# Side-chain preferences at a nanobody interface with an SseB domain protein

The target was an SseB protein N-terminal domain-containing protein from Actinomycetes, and the sequence used may represent one domain of it. The site combined strand and loop residues with a short helical segment.

Target sequence: MNLAELVDRTSVDTLDHLERQTTIPVVDGLQAQGDLIVIPLSMTGLPVGETANREVPPEGVHLIAGANGRNPHVLVADPHTCRWAPGEFYLALVENTGPVYLLHPEHGGTGIAPGRWIVRRQFDATGPVAD

Starting nanobody: EVQLVESGGGVVQPGGSLRLSCAASGFTLSSENMYWYRQAAGIERELIAAIAANGTTHYVDSVKGRFTISRDNSENTMYLQMNSLRAEDTGLYYCARDNFSHRVSSVDDLYIWGQGTLVTVSS

Modelled complex:
């Protein structure tokens, strides 16, 4: 999947300089996109008893809407390949059997390998990581 | 500078009780997710309890009903009340806060840790 396909599914515009036609890499491990960090669930020690019970619709799920809805972080998946749930200790618990993608207007796309993951915010020493 | 200091550990008989404290400095404890971990000898640290900023609590099954996490925001302190202690509860108990650095390579990097307080449950 490339950035142009993600933009088409979500209708989320991205910055013009971002490469749109190259296949987005799918990472099997710890990774970051702007204010978000994707962490293997096994790495966290968080309880495994929670169930990701929500489907990801074709247009994706906005994990963060941003100010006035302008800078969303959007989770994108093919139908029936990903379940998710929000939580008090993370933005999303993600369970996927195929690749899923995080899309952001300024950071483009990043791919998440099949597995069990949490997505949470990250900050530098002075506050939230700037987008 | 963010610091967490645990206290209240000691030696107790099975069935006994202890109350652990985690004094926080350098941040407002009630604005953060907070955790209790324990580490038995030769084993990785394991999560036992957590309290979210909004007050929502979580317990792993092995301590549920016996341990209670709480906090006192005026003292900037988190507590773990441990009742009905068992020999398998023996270990070094750490409090932790989320670490928001993006340079995470292990579970230890996910959190800012205290130094730990030792709990020994023995007959």
């Amino acid at each position: 999947m490339n950035l142009a396909e993600l933009v088409d599914r979500t209708s989320v515009d991205t910055l013009d300089h971002l490469e749109r036609q190259t296949t987005i890499p799918v990472v099997d491990g710890l990774q970051a996109q702007g204010d978000l960090i994707v962490i293997p669930l096994s790495m966290t020690g968080l309880p495994v008893g929670e169930t990701a019970n929500r489907e990801v619709p074709p247009e994706g799920v906005h994990l963060i809407a941003g100010a006035n809805g302008r800078n969303p972080h959007v989770l994108v998946a093919d139908p029936h390949t990903c379940r998710w749930a929000p939580g008090e200790f993370y933005l999303a618990l993600v369970e996927n059997t195929g690749p899923v993608y995080l899309l952001h207007p300024e950071h483009g796309g990043t791919g998440i390998a099949p597995g069990r993951w949490i997505v949470r915010r990250q900050f530098d020493a002075t506050g939230p990581v700037a987008d | 500078e963010v610091q967490l200091v645990e206290s209240g550990g000691g030696v107790v008989q099975p069935g006994g009780s202890l109350r652990l404290s985690c004094a926080a400095s350098g941040f407002t404890l009630s604005s953060e997710n907070m955790y209790w971990y324990r580490q038995a000898a030769g084993i990785e640290r394991e999560l036992i309890a957590a309290i979210a900023a909004n007050g929502t609590t979580h317990y792993v099954d092995s301590v549920k009903g016996r341990f209670t996490i709480s906090r006192d925001n005026s003292e900037n302190t988190m507590y773990l009340q441990m009742n009905s202690l068992r020999a398998e509860d023996t270990g070094l108990y750490y409090c932790a806060r989320d670490n928001f650095s993006h340079r995470v390579s292990s579970v230890d990097d996910l959190y800012i840790w205290g130094q730990g307080t030792l709990v020994t449950v023995s007959s």

All structures were computer models of the complex, and all binding outcomes were predicted from them rather than measured. Numbering is sequential along each chain and follows no antibody scheme.

In the starting model, binder CDR1 and CDR2 gathered around the target loop bearing Glu88 and Phe89. CDR3 covered target Ile37, Ile39 and Met43 and the stretch from Arg120 to Phe123, where binder Asp98 formed a salt bridge with target Arg120. In each round, a script made one swap in the running best, and the variant was compared with that design.

## The three binding loops

In round 1, p.Asn54Leu in CDR2 left the ranking essentially unchanged and was not kept. Asparagine had hydrogen-bonded to target Glu88, whereas leucine only rested against it. Binder Thr56 gained a hydrogen bond to Glu88 and binder Ala52 came into contact with it, which may have offset the loss.

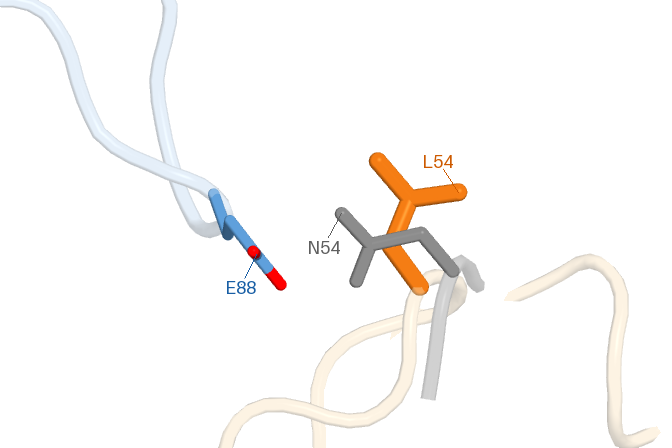
The p.Asn54Leu swap beside target Glu88, with the old side chain in gray, the new one in orange and the target in blue. The close-ups each come from a single predicted structure, whose polar contacts are dashed; the text goes by what most predictions agree on, which may be fewer bonds.

Round 2 placed p.Val104Leu in CDR3, with a neutral predicted effect. The longer side chain retained the contact with target Ile37 and also reached target Leu30, while binder Ala52 again met target Glu88. The added hydrophobic contact brought no evident advantage, and valine stayed.

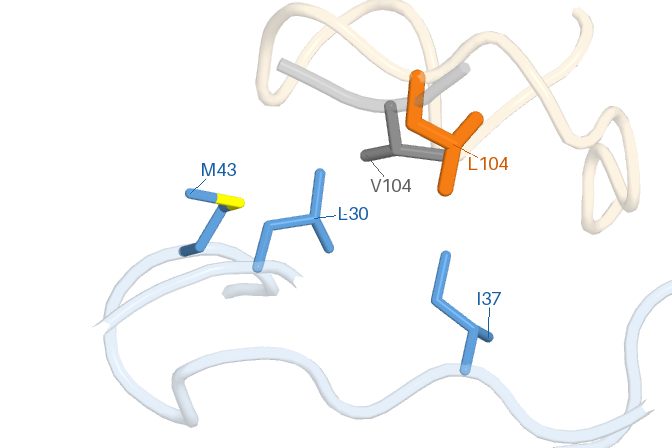
The p.Val104Leu swap with target Leu30, Ile37 and Met43.

The CDR1 swap of round 3, p.Tyr35Val, was predicted to diminish binding sharply and was discarded. Tyrosine had lain against target Phe89, and the variant could not be placed reliably on the target. A short, branched valine probably could not replace the broad surface that one aromatic ring offers another.

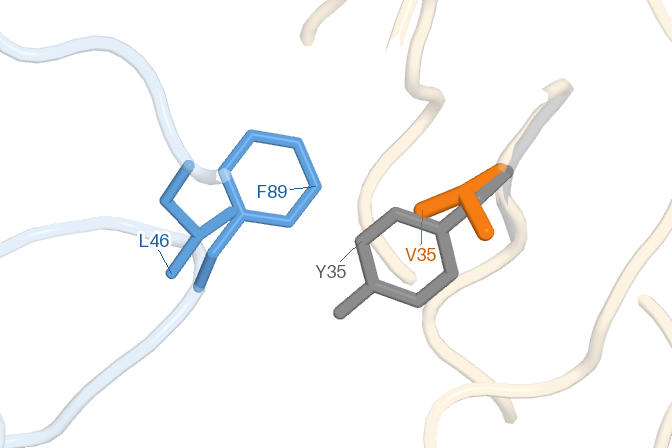
The p.Tyr35Val variant laid onto the earlier pose, with target Leu46 and Phe89.

In round 4, p.Ser101Pro in CDR3 ranked about level with the running best and was not adopted. Serine had grazed target Gln122 and Phe123, and proline grazed only Gln122. Binder Phe100 lost its backbone hydrogen bond to target Phe123, and binder His102 no longer lay against Gln122. Proline restricts the backbone and may have shifted the loop, but these contacts appeared dispensable.

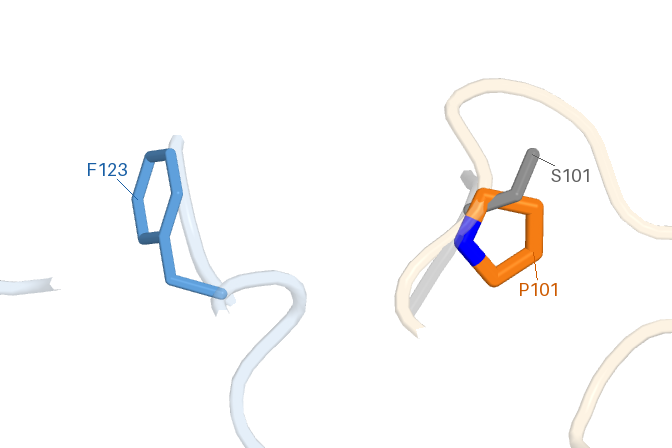
The p.Ser101Pro swap near target Phe123.

## The CDR2 face and the middle of CDR3

Round 5 introduced p.Ala52Trp in CDR2, which the calculation strongly disfavored. The alanine methyl group had sat directly against target Phe89, and no dependable complex emerged with tryptophan. The large indole probably had too little room, and the swap was dropped.

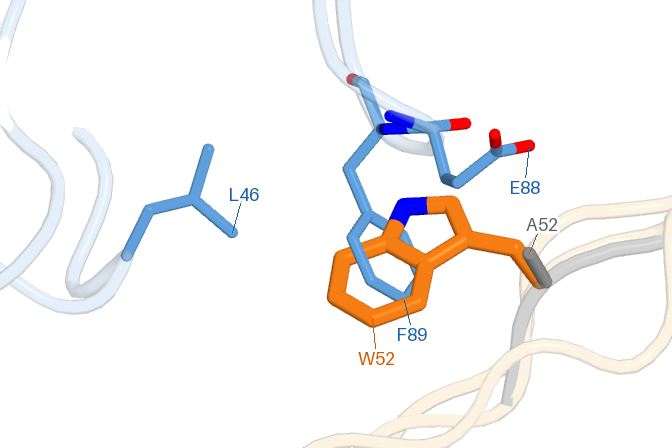
The p.Ala52Trp variant overlaid on the earlier pose, with target Leu46, Glu88 and Phe89.

At the same position, p.Ala52Arg ranked far lower in round 6, so alanine remained. Arginine is flexible and could in principle pair with nearby target Glu88, yet the variant's placement was uncertain. Together, the tryptophan and arginine results suggested a size limit at this contact with target Phe89.

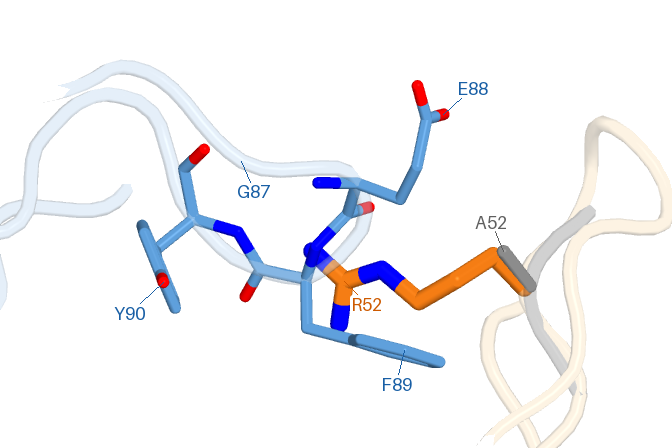
The p.Ala52Arg variant overlaid on the earlier pose, with target Gly87, Glu88, Phe89 and Tyr90.

In round 7, p.His102Gly in CDR3 was predicted to boost binding and entered the running best. Histidine had leaned on target Gln122, which glycine scarcely reached. Elsewhere, binder Phe100 gained contact with target Arg120, and binder Ala52 with target Glu88. Glycine permits backbone angles that are difficult for other residues, so it may have let the loop settle more comfortably.

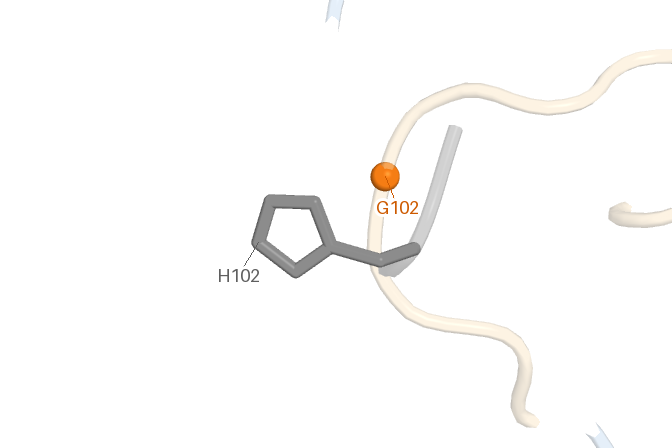
The p.His102Gly swap, with the earlier binder laid onto the new pose and no target residue close enough to be drawn.

Round 8 tested p.Ala50Tyr in CDR2, which ranked far lower and was set aside. Like binder Ala52, Ala50 had touched target Phe89, and enlarging it left no trustworthy model of the complex. The phenol ring may have claimed space needed by the target's own ring.

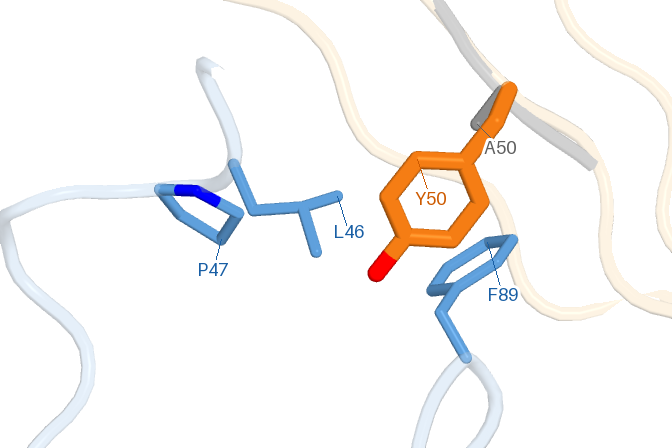
The p.Ala50Tyr variant superposed on the earlier pose, with target Leu46, Pro47 and Phe89.

## CDR3 along the target's strands and adjoining loops

In round 9, p.Ser105Glu was favored by the calculation and was carried forward alongside Gly102. Both serine and glutamate only brushed target Leu30. The swap added a negative charge at the edge of the interface, but the contacts did not explain the gain.

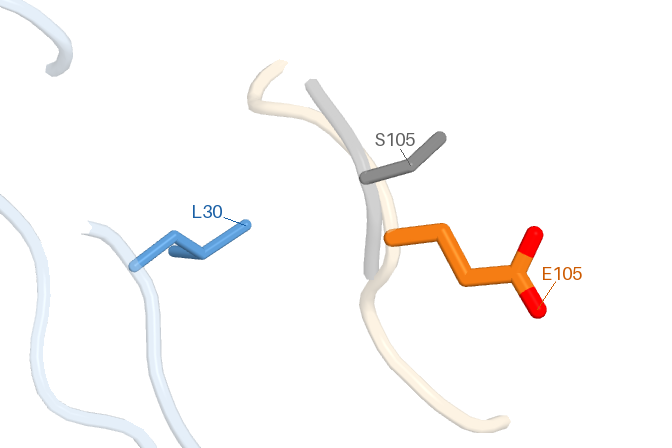
The p.Ser105Glu swap near target Leu30.

Round 10 repeated p.Val104Leu in the updated running best, where it ranked lower and was rejected. Leucine touched target Ile37 as valine had, without the Leu30 contact seen in round 2. Binder Asp98 gained packing against target Arg120, but binder Asn33 lost its hydrogen bond to the backbone of target Glu88. Because the same swap had earlier been neutral, tolerance of the longer side chain seemed to depend on the surrounding loop.

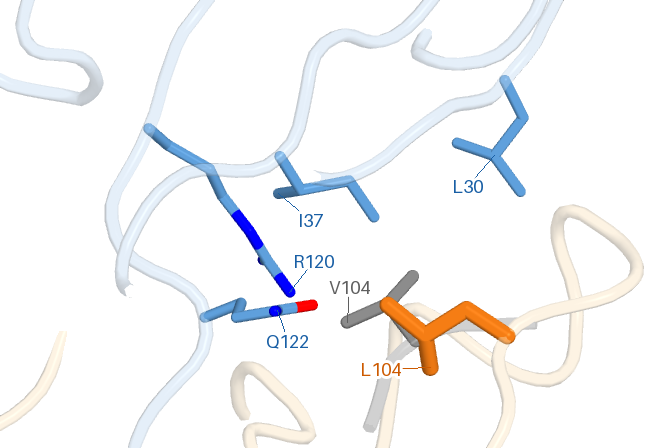
The p.Val104Leu swap with target Leu30, Ile37, Arg120 and Gln122.

The swap in round 11, p.Phe100Asn, was predicted to diminish binding, and phenylalanine was retained. Its ring had spanned target Arg120, Arg121 and Phe123, whereas asparagine reached only Phe123. As in round 10, binder Asp98 gained packing against Arg120 and binder Asn33 lost its hydrogen bond to target Glu88. A small polar amide was probably a poor substitute for a ring able to lie along both arginine and aromatic residues.

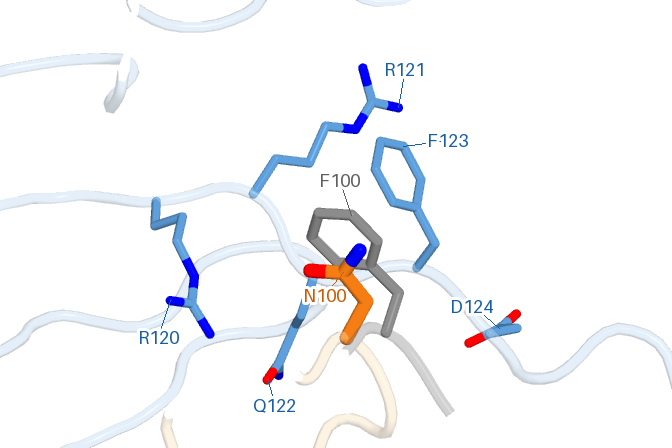
The p.Phe100Asn swap beside the target segment from Arg120 to Asp124.

## CDR2 and the base of CDR3

In round 12, p.His58Val in CDR2 ranked higher and joined the running best. In the preceding model, histidine had packed only against target Pro47, while valine met both Pro47 and Phe89. A compact nonpolar side chain plausibly suited these two hydrophobic rings better than a polar imidazole did.

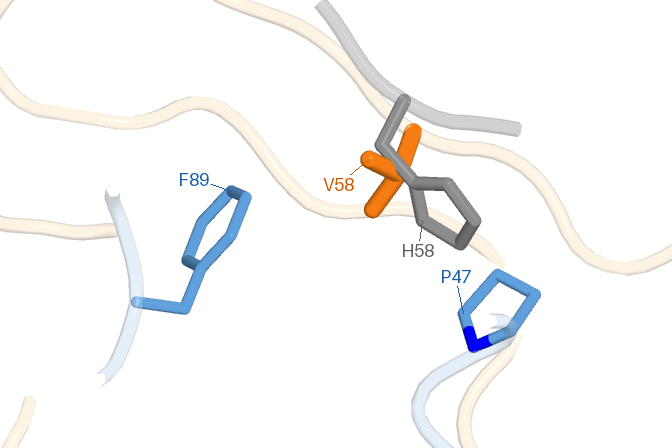
The p.His58Val swap with target Pro47 and Phe89.

Round 13 brought p.Leu110Arg into CDR3, where it was heavily disfavored and was not kept. The leucine side chain had rested on target Ile39 while its backbone hydrogen-bonded to target Arg120. No reliable arrangement was found for the variant. Arginine may have both spoiled the hydrophobic contact and brought a positive charge too near Arg120.

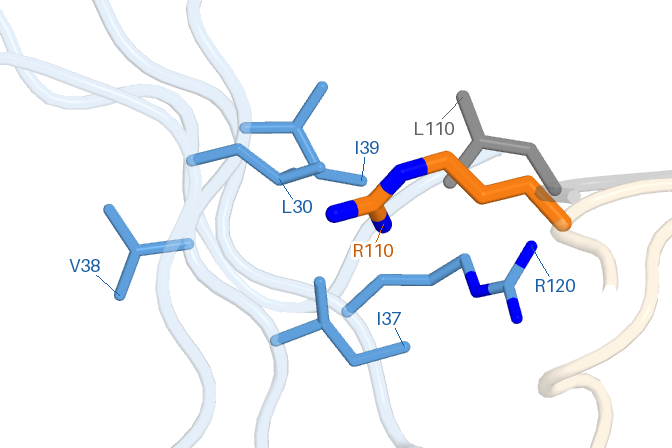
The p.Leu110Arg variant laid onto the earlier pose, with target Leu30, Ile37, Val38, Ile39 and Arg120.

In round 14, p.Leu110Lys also ranked far lower, leaving leucine in place. The model was too uncertain to show what became of the contacts with target Ile39 and Arg120. Both results fitted a preference for a nonpolar residue, although they could not separate lost packing from charge repulsion.

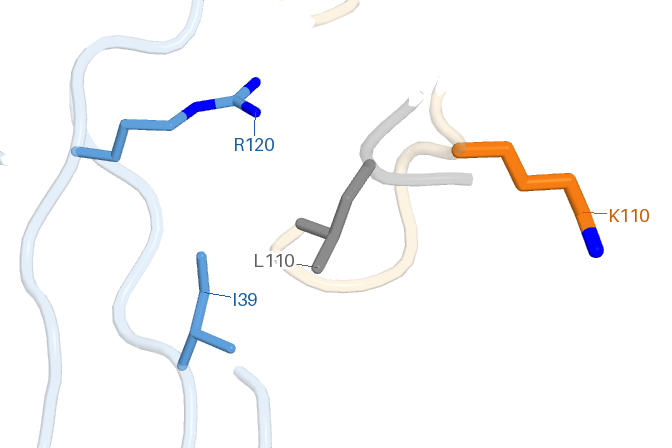
The p.Leu110Lys variant laid onto the earlier pose, with target Ile39 and Arg120.

Round 15 tested p.Ala50Trp in CDR2, which was predicted to diminish binding greatly and was discarded. Alanine had fitted against target Phe89, whereas tryptophan gave no credible docking. As with tyrosine at this position, crowding was the likely cause.

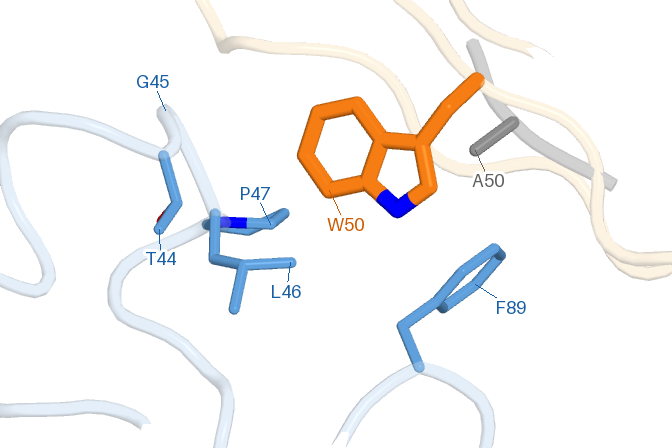
The p.Ala50Trp swap with target Thr44, Gly45, Leu46, Pro47 and Phe89.

## The assembled interface

The best design overall carried p.His58Val/p.His102Gly/p.Ser105Glu. It ranked far higher than the starting nanobody, and its interface was predicted with confidence.

Final nanobody: EVQLVESGGGVVQPGGSLRLSCAASGFTLSSENMYWYRQAAGIERELIAAIAANGTTVYVDSVKGRFTISRDNSENTMYLQMNSLRAEDTGLYYCARDNFSGRVESVDDLYIWGQGTLVTVSS

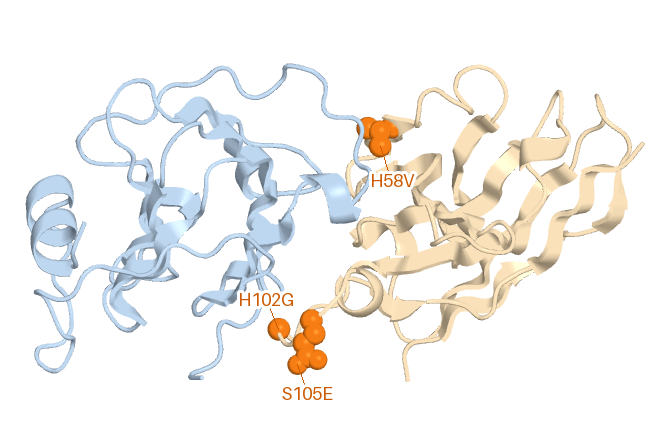
The whole final complex, with the target in pale blue, the binder in pale orange and the side chains that differ from the start as orange spheres.

Around target Phe89, the predictions favored a binder with an aromatic Tyr35, small residues at positions 50 and 52, and a compact hydrophobic Val58 that also met target Pro47. Binder position 54, beside target Glu88, accepted either asparagine or leucine.

In CDR3, they favored an aromatic Phe100 against target Arg120 and Phe123, Val104 on target Ile37, and a nonpolar Leu110 on target Ile39. The salt bridge from binder Asp98 to target Arg120 persisted but was never tested by a swap. Glycine was preferred at binder position 102 and glutamate at 105, although neither made much direct contact. By these predictions, the changes most to be avoided in the binder were bulk at 50 or 52, loss of the ring at 35 or, less severely, at 100, and a positively charged side chain at 110.